# Reshaping a nanobody against an ApaG domain

The starting design was a 120-residue nanobody, modelled with all three CDR loops against an ApaG domain-containing protein from Verrucomicrobiota. Every structure here was computer-generated, and every effect on binding was predicted from those structures rather than measured.

Target sequence: MQSSPSEELSGLVVRLDDLRYQYGGPNVPPETPHVFIYFLTIENKSDRAVKLLGRKWIIQNVNGETQVVEGDKIVGEEPALQPGERFSYNSFHIGSCDAQAWGSFHGRDEFGDKIHCLIPRFELNIPNNK

Starting nanobody: QVQLVESGGALVQPGGSLRLSCAASGRVSGIGLARWYRQAPGKEREWVAYIISNTGKILYEDSVKGRFTISRDDARNTVYLQMNSLKPEDTAVYYCAAMIIIRGGVEFYWGQGTQVTVSS

Structure prediction before any mutation:
Amino acid sequence: MQSSPSEELSGLVVRLDDLRYQYGGPNVPPETPHVFIYFLTIENKSDRAVKLLGRKWIIQNVNGETQVVEGDKIVGEEPALQPGERFSYNSFHIGSCDAQAWGSFHGRDEFGDKIHCLIPRFELNIPNNK
Amino acid sequence: QVQLVESGGALVQPGGSLRLSCAASGRVSGIGLARWYRQAPGKEREWVAYIISNTGKILYEDSVKGRFTISRDDARNTVYLQMNSLKPEDTAVYYCAAMIIIRGGVEFYWGQGTQVTVSS
Repeated sequence: MQSSPSEELSGLVVRLDDLRYQYGGPNVPPETPHVFIYFLTIENKSDRAVKLLGRKWIIQNVNGETQVVEGDKIVGEEPALQPGERFSYNSFHIGSCDAQAWGSFHGRDEFGDKIHCLIPRFELNIPNNK
Repeated sequence: QVQLVESGGALVQPGGSLRLSCAASGRVSGIGLARWYRQAPGKEREWVAYIISNTGKILYEDSVKGRFTISRDDARNTVYLQMNSLKPEDTAVYYCAAMIIIRGGVEFYWGQGTQVTVSS
């Protein structure tokens, strides 16, 4: 069985709506105490219906270390978006230092073709990190 | 309302096994981070194991490495602690703590605890 490569779908866009920070928490590991809570919106400005099936995140720490996180579903959901619809959610990253994050969401359009959209790079900066 | 409920605590002989569960209920988008703690009578609470759901990173406290295994079932919003080769020193109330992803942010919850007793 052959699979075709995924194509970036023009008009399927991602924006960072808000980014919040907290230090620690009752069960946050002390070696990675910085909790970043990110709020994203995926908006389908294309002419096709899509179903989003998973995500890939790339986190690059200021120290050069890189994490790649891939998984099915987006906060436990597979959003189905008609043209003009959007899906907003929040999630988190915990870390030890300043970092940058980017990635993609992937899925299929109404024709069964593999599609993706890019998560624009954003900064995960510890406030008052001097 | 979000609740964390632990279960599976029991009286068991040394060398035995138990599986603890920590289930999140309510309006939950997911468990982001889960951690098991334990507290023996007259002792300070100590961490045992944790799992970070979005990366799958797992860590264990040294005294339980190789004997305890933390895992999760995202469909059930449940985290498990499989405890093997139990020793009397493992006797404690075991607590689950979790960072829960909710609409609009994250929140931290503790369970009520489940008693594990390892005794002849």

Residues are numbered sequentially along each chain, not by an antibody scheme. The nanobody covered two neighboring surfaces. One was the target's proline-rich loop around P26, N27 and P29, surrounded by binder residues L33, R35, Y37, Y50, A97, F108 and W110. The other was a set of strands, where binder I52, N54, M99 and I101 gathered around target F92, and the CDR3 backbone made hydrogen bonds to target N90 and R20.

## Around target F92 and the base of CDR3

The first mutant combined V28I, T55P, I101L and E107D, and was a far poorer predicted binder than the start. Binder T55 had rested against target V69 and binder I101 against target F92, while the other two positions had no steady contact. The mutant could not be placed reliably. Proline may have distorted CDR2, but its effect was not isolated.

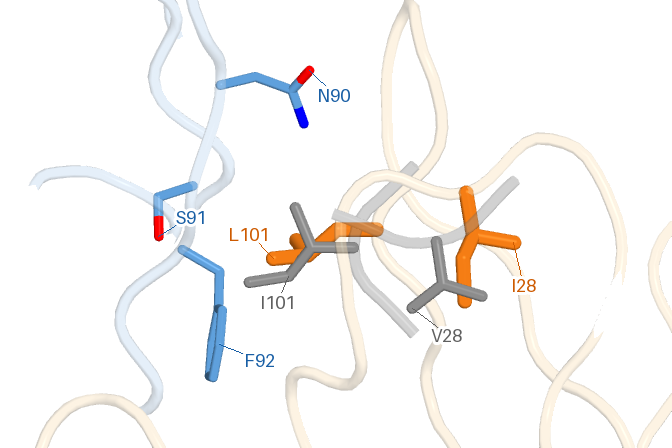
The I101L and V28I changes with target N90, S91 and F92, showing old side chains in gray, new ones in orange and target residues in blue. The close-ups each come from a single predicted structure, whose polar contacts are dashed; the text follows the consensus of the predictions, so the two can differ.

A98G left predicted binding about the same. Both alanine and glycine only grazed target N27, suggesting that this methyl group at the base of CDR3 contributed little. The start remained the best design so far.

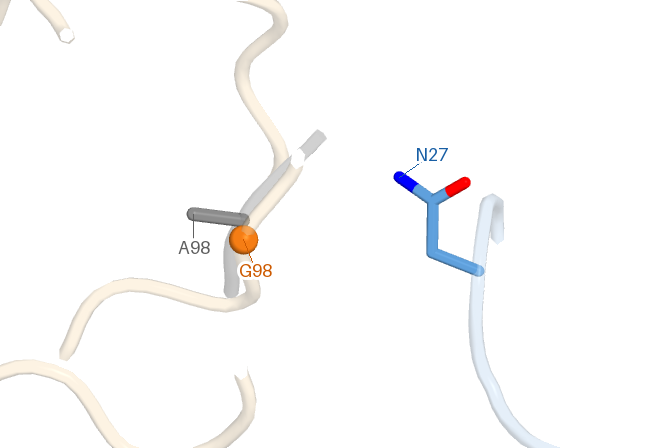
The A98G change with target N27.

## The CDR2 flank and the CDR3 tip

With Y50K and I102T, the modelled interface deteriorated sharply. In CDR2, Y50 had lain against target P29 and hydrogen-bonded to target E31, while in CDR3 the I102 backbone had bonded to target N90. No dependable pose remained. Aromatic rings pack well against proline, so losing the ring is one plausible cause.

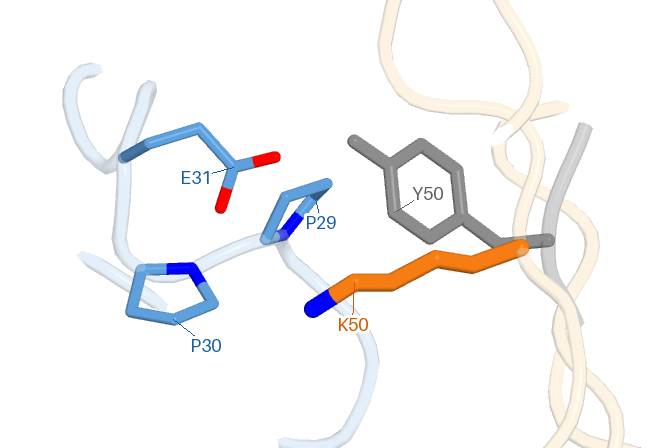
Y50K laid onto the earlier design's pose, with target P29, P30 and E31.

The combination of Y50S, A97G, R103G and G105L was predicted to weaken binding greatly. It removed the same ring and altered three CDR3 residues: A97 had contacted target N27, R103 had brushed target N90, and the G105 backbone had bonded to that asparagine. With no trustworthy placement, the damage could not be assigned to one change.

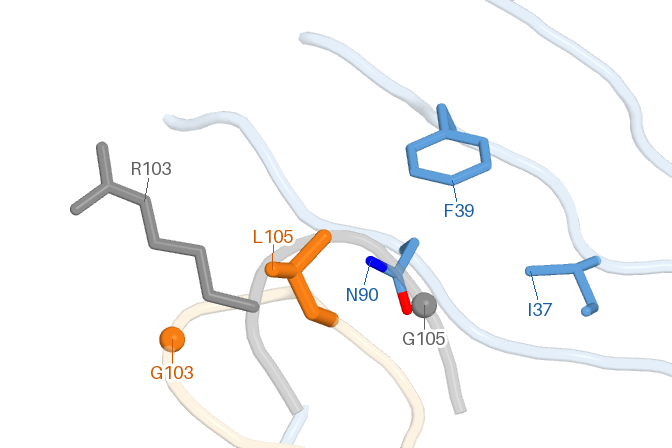
G105L and R103G with target I37, F39 and N90.

Pairing G32V with I102L gave a much poorer predicted binder. G32 in CDR1 had just reached target F92, and binder I102 had held target N90 through its backbone. The new pose was uncertain, though a branched valine might be hard to fit where glycine had been.

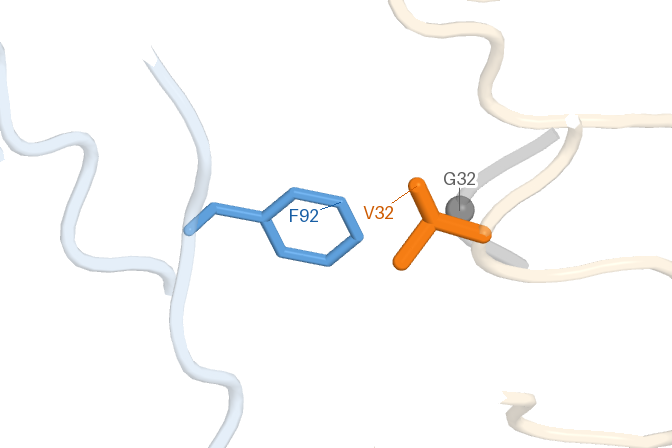
The G32V change with target F92.

T55L and I102G together made the modelled interface deteriorate badly. Neither binder T55's contact with target V69 nor binder I102's bond to target N90 could be confirmed in the uncertain complex. Glycine can still make a backbone hydrogen bond, but its flexibility may have loosened CDR3. None of the changes up to this point was kept.

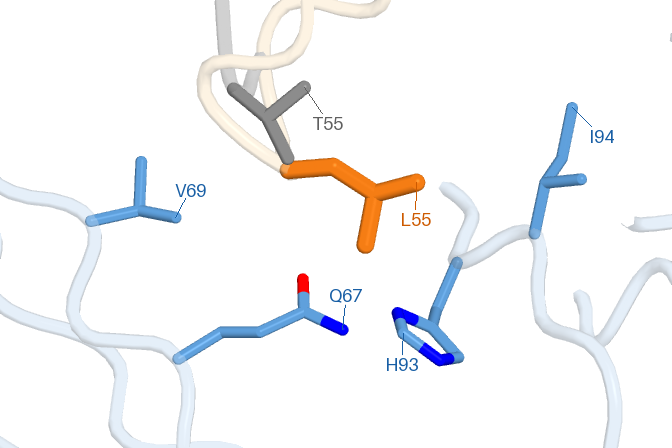
T55L with target Q67, V69, H93 and I94.

## CDR2 and the proline-rich loop

Y50F with T55D was predicted to strengthen binding. Without the hydroxyl, binder F50 gave up the hydrogen bond to target E31, but it lay against target V28 as well as P29. Binder D55 met target V69, as threonine had.

The neighbors adjusted too. Binder R35 gained a bond to the target P26 backbone and binder L59 reached target P29, while binder L33 and A97 let go of target N27. This suggests that phenylalanine let the loop settle differently, although neither change was tested alone. Both were carried forward in the best design so far.

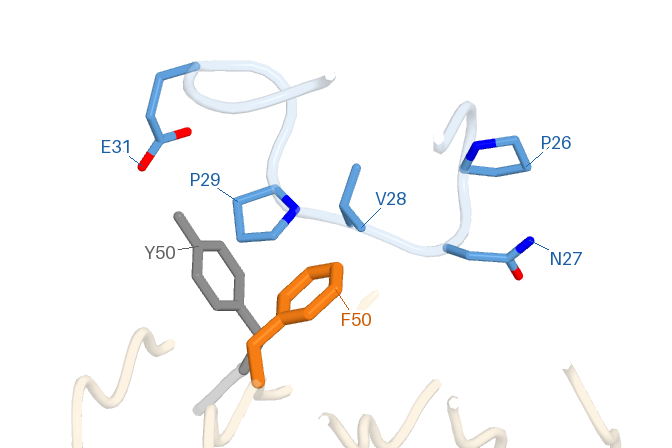
Y50F with target P26, N27, V28, P29 and E31.

## Along the strand from target N90 to F92

On its own, R103G produced a far poorer predicted binder. The CDR3 arginine had only skimmed target N90, yet the glycine mutant found no reliable pose. The contacts do not explain this. Perhaps a third consecutive glycine made the loop tip too flexible.

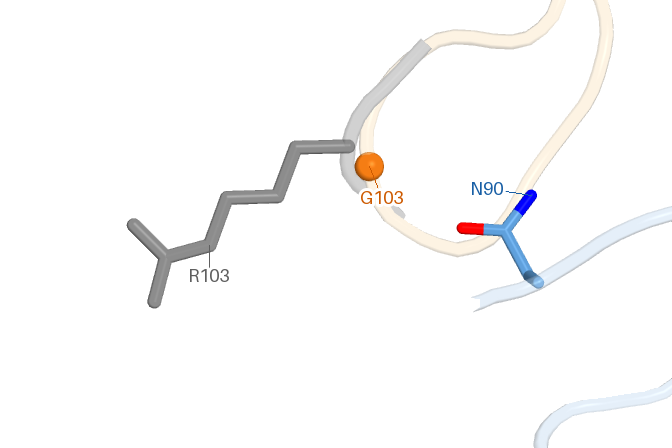
R103G laid onto the earlier design's pose, with target N90.

The modelled interface deteriorated severely with G32E. A glycine in marginal contact with hydrophobic target F92 became a large, charged residue, and the binder could no longer be placed with confidence. Taken with the G32V mutant, this suggests that the position has little room or needs glycine's backbone freedom.

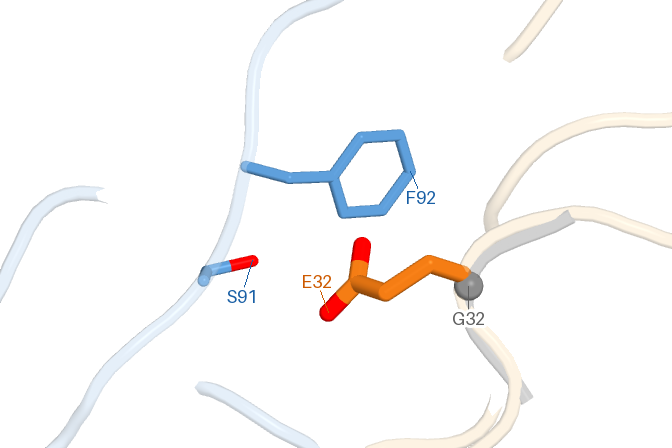
G32E laid onto the earlier design's pose, with target S91 and F92.

A mutant carrying N54T, I102S, G104K and G105L was predicted to bind far more weakly. All four original residues had made hydrogen bonds: N54 to the target F92 backbone, I102 and G105 to target N90, and G104 to target R20. No convincing complex emerged. The CDR3 bonds came from the binder's backbone, so an altered loop shape could have disturbed several at once.

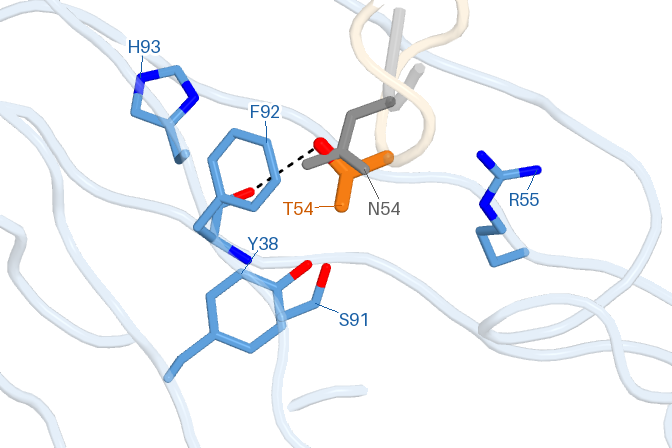
N54T with target Y38, R55, S91, F92 and H93.

D55I plus I101H yielded a much poorer predicted binder. Binder D55 had touched target V69 and binder I101 had leaned on target F92, but their replacements had no dependable placement. The more polar histidine may suit the greasy patch around that phenylalanine poorly, though D55I could also be responsible.

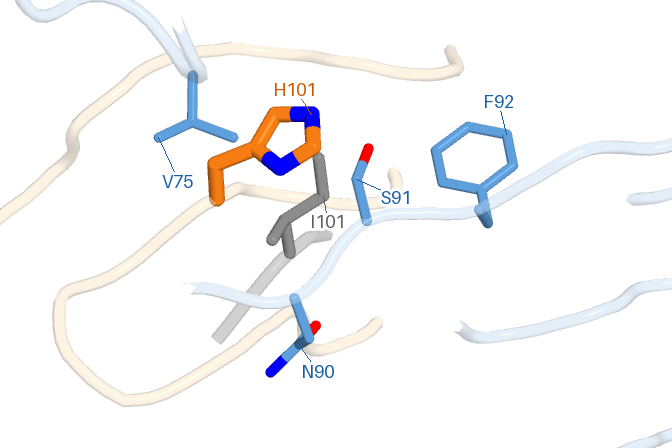
I101H with target V75, N90, S91 and F92.

I102T and G104Y were together predicted to weaken binding. Both positions kept their backbone bonds, to target N90 and R20 respectively. Elsewhere, binder I52 lost target I94 and binder G105 lost its bond to target N90, which may have outweighed a contact gained between binder W110 and target P26.

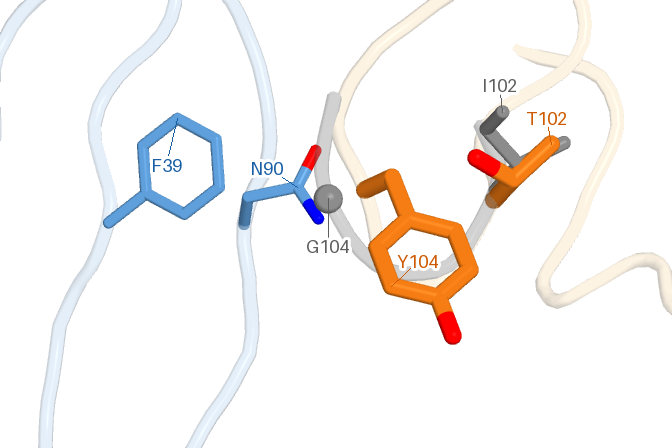
G104Y and I102T with target F39 and N90.

When G104Y was paired with F50Y, the modelled interface deteriorated greatly. Binder F50 had covered target V28 and P29, and the binder G104 backbone had bonded to target R20, but now the pose was unreliable. The previous mutant had stayed in place with Y104, which casts some suspicion on the restored hydroxyl at position 50. The best design so far still carried only Y50F and T55D.

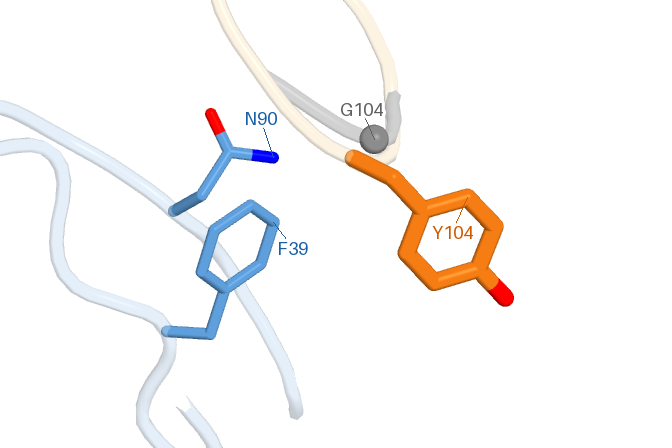
The G104Y change with target F39 and N90.

## CDR1 and CDR3 beside target N90

The single change G30R gave a better predicted binder. Glycine at this CDR1 position had made no steady contact, whereas arginine lay against target V75 and hydrogen-bonded to the target N90 backbone. Its long aliphatic stem and hydrogen-donating tip seem well matched to a site with both a nonpolar side chain and an available backbone carbonyl. R30 joined the best design so far.

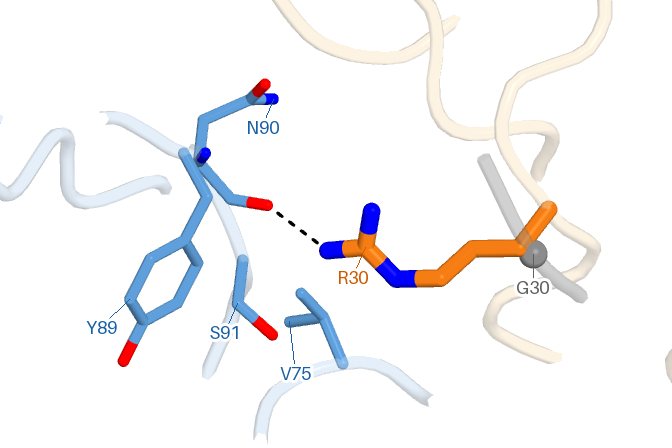
G30R with target V75, Y89, N90 and S91.

With V28I, A34M, I101L and G104Y, the modelled interface improved. Binder positions 28 and 34 had no steady contact before or after. Binder L101 spread across target N90, S91 and F92, where isoleucine had met only F92. Binder Y104 kept the backbone bond to target R20 and added packing against it, a common pairing of aromatic ring and arginine.

Binder R30 also gained another bond to target N90, binder W47 reached target P30 and binder F50 reached target N27, while binder G105 lost its bond to target N90. All four changes were kept, but none can take sole credit. Three had appeared in poorer mutants, so the accompanying changes evidently mattered.

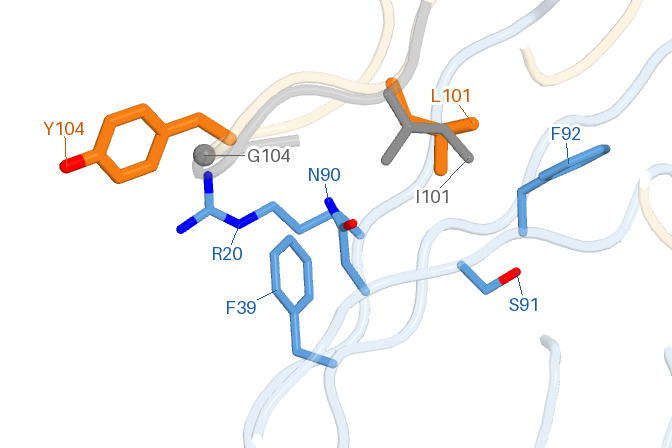
I101L and G104Y with target R20, F39, N90, S91 and F92.

## The residues surrounding target N27

Combining I28V, S29R, R30G and F50Y was predicted to weaken binding substantially. Binder G30 lost the arginine's contacts with target V75 and N90, and binder Y50 kept target P29 but lost target N27 and V28. Binder positions 28 and 29 still made no steady contact, so an arginine one place earlier did not stand in for R30.

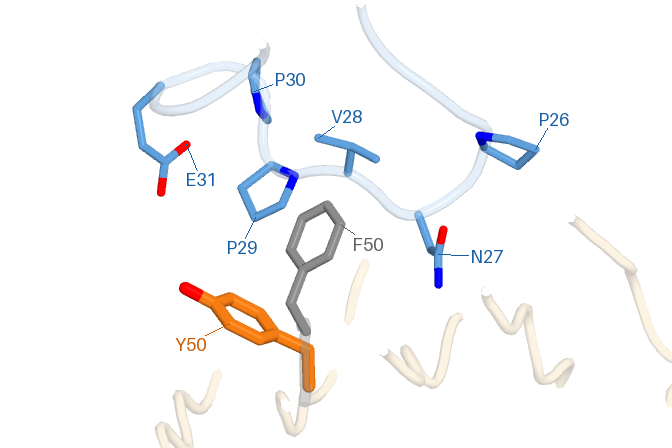
F50Y with target P26, N27, V28, P29, P30 and E31.

The mutant with R35M, D55L, V106Y and F108Y was a far poorer predicted binder. Binder R35 had hydrogen-bonded to target P26 and N27, which a methionine side chain cannot reproduce. Binder D55 had contacted target V69, binder V106 target Q22 and I37, and binder F108 target N27. Without a credible pose, the loss of the arginine is only one candidate explanation.

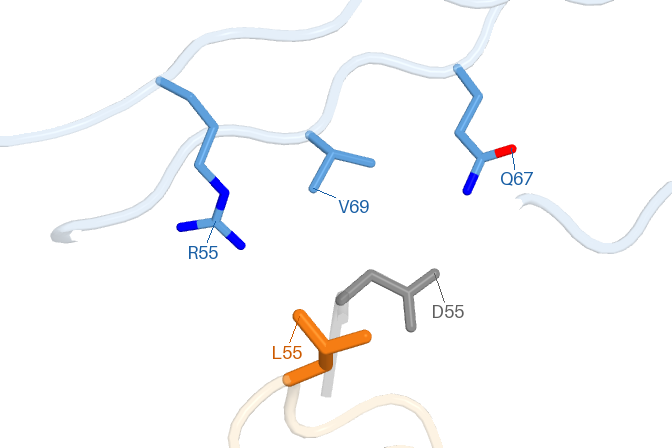
D55L laid onto the earlier design's pose, with target R55, Q67 and V69.

F108T alone made the modelled interface deteriorate sharply. The CDR3 ring had pressed against target N27, and threonine hydrogen-bonded to it instead. Binder R30 lost target V75, binder V106 lost target I37, and binder Y104 lost its backbone bond to target R20. New contacts with target P26, I37 and F39 did not compensate. The ring's bulk probably helped seat the wider interface, and the change was not kept.

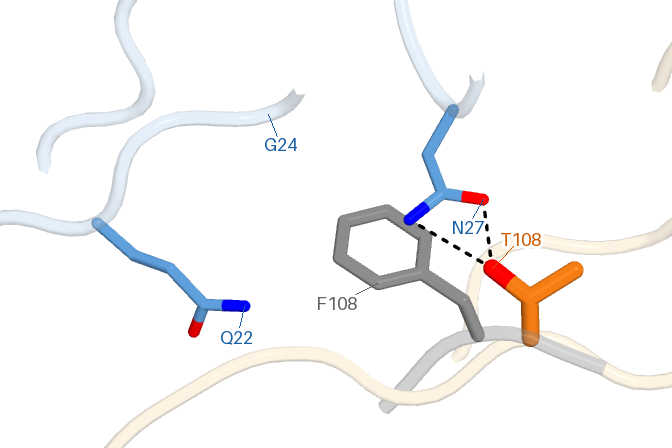
F108T with target Q22, G24 and N27.

## The whole interface

The best design overall carried V28I, G30R, A34M, Y50F, T55D, I101L and G104Y. It was a far better predicted binder than the start, with a confidently modelled interface.

Final nanobody: QVQLVESGGALVQPGGSLRLSCAASGRISRIGLMRWYRQAPGKEREWVAFIISNDGKILYEDSVKGRFTISRDDARNTVYLQMNSLKPEDTAVYYCAAMILIRYGVEFYWGQGTQVTVSS

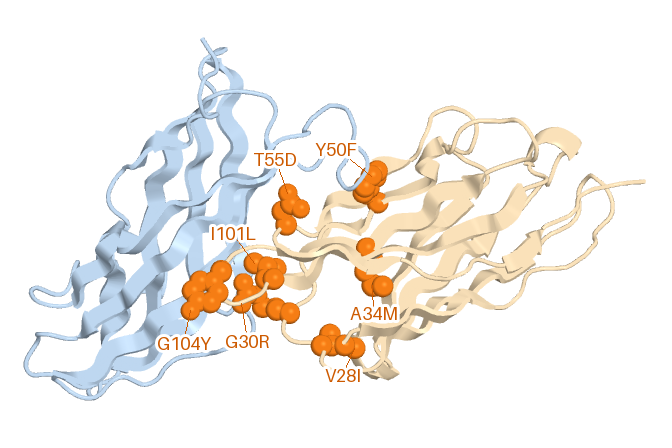
The final complex, with the target in pale blue, the binder in pale orange and side chains that differ from the start as orange spheres.

At the target's proline-rich loop, the predictions favor phenylalanines at binder positions 50 and 108, with binder R35 supplying hydrogen bonds and binder W47 and L59 covering prolines. On the strands, they favor a nonpolar cluster of binder I52, M99 and L101 around target F92, edged by binder N54. Arginine suits binder position 30, where it reaches target V75 and N90. In CDR3, I102, Y104 and V106 offer backbone hydrogen bonds to target N90, R20 and Q22, so loop shape appears to matter alongside side-chain chemistry.

Single changes argue most directly for keeping R30 and against glutamate at binder position 32, glycine at 103 and threonine at 108. Combined changes suggest, less certainly, keeping G32, I102 and G105 and avoiding nonaromatic residues at position 50. Even binder residues with very little target contact deserve care, since they may hold the loops in the shapes that the predictions favor.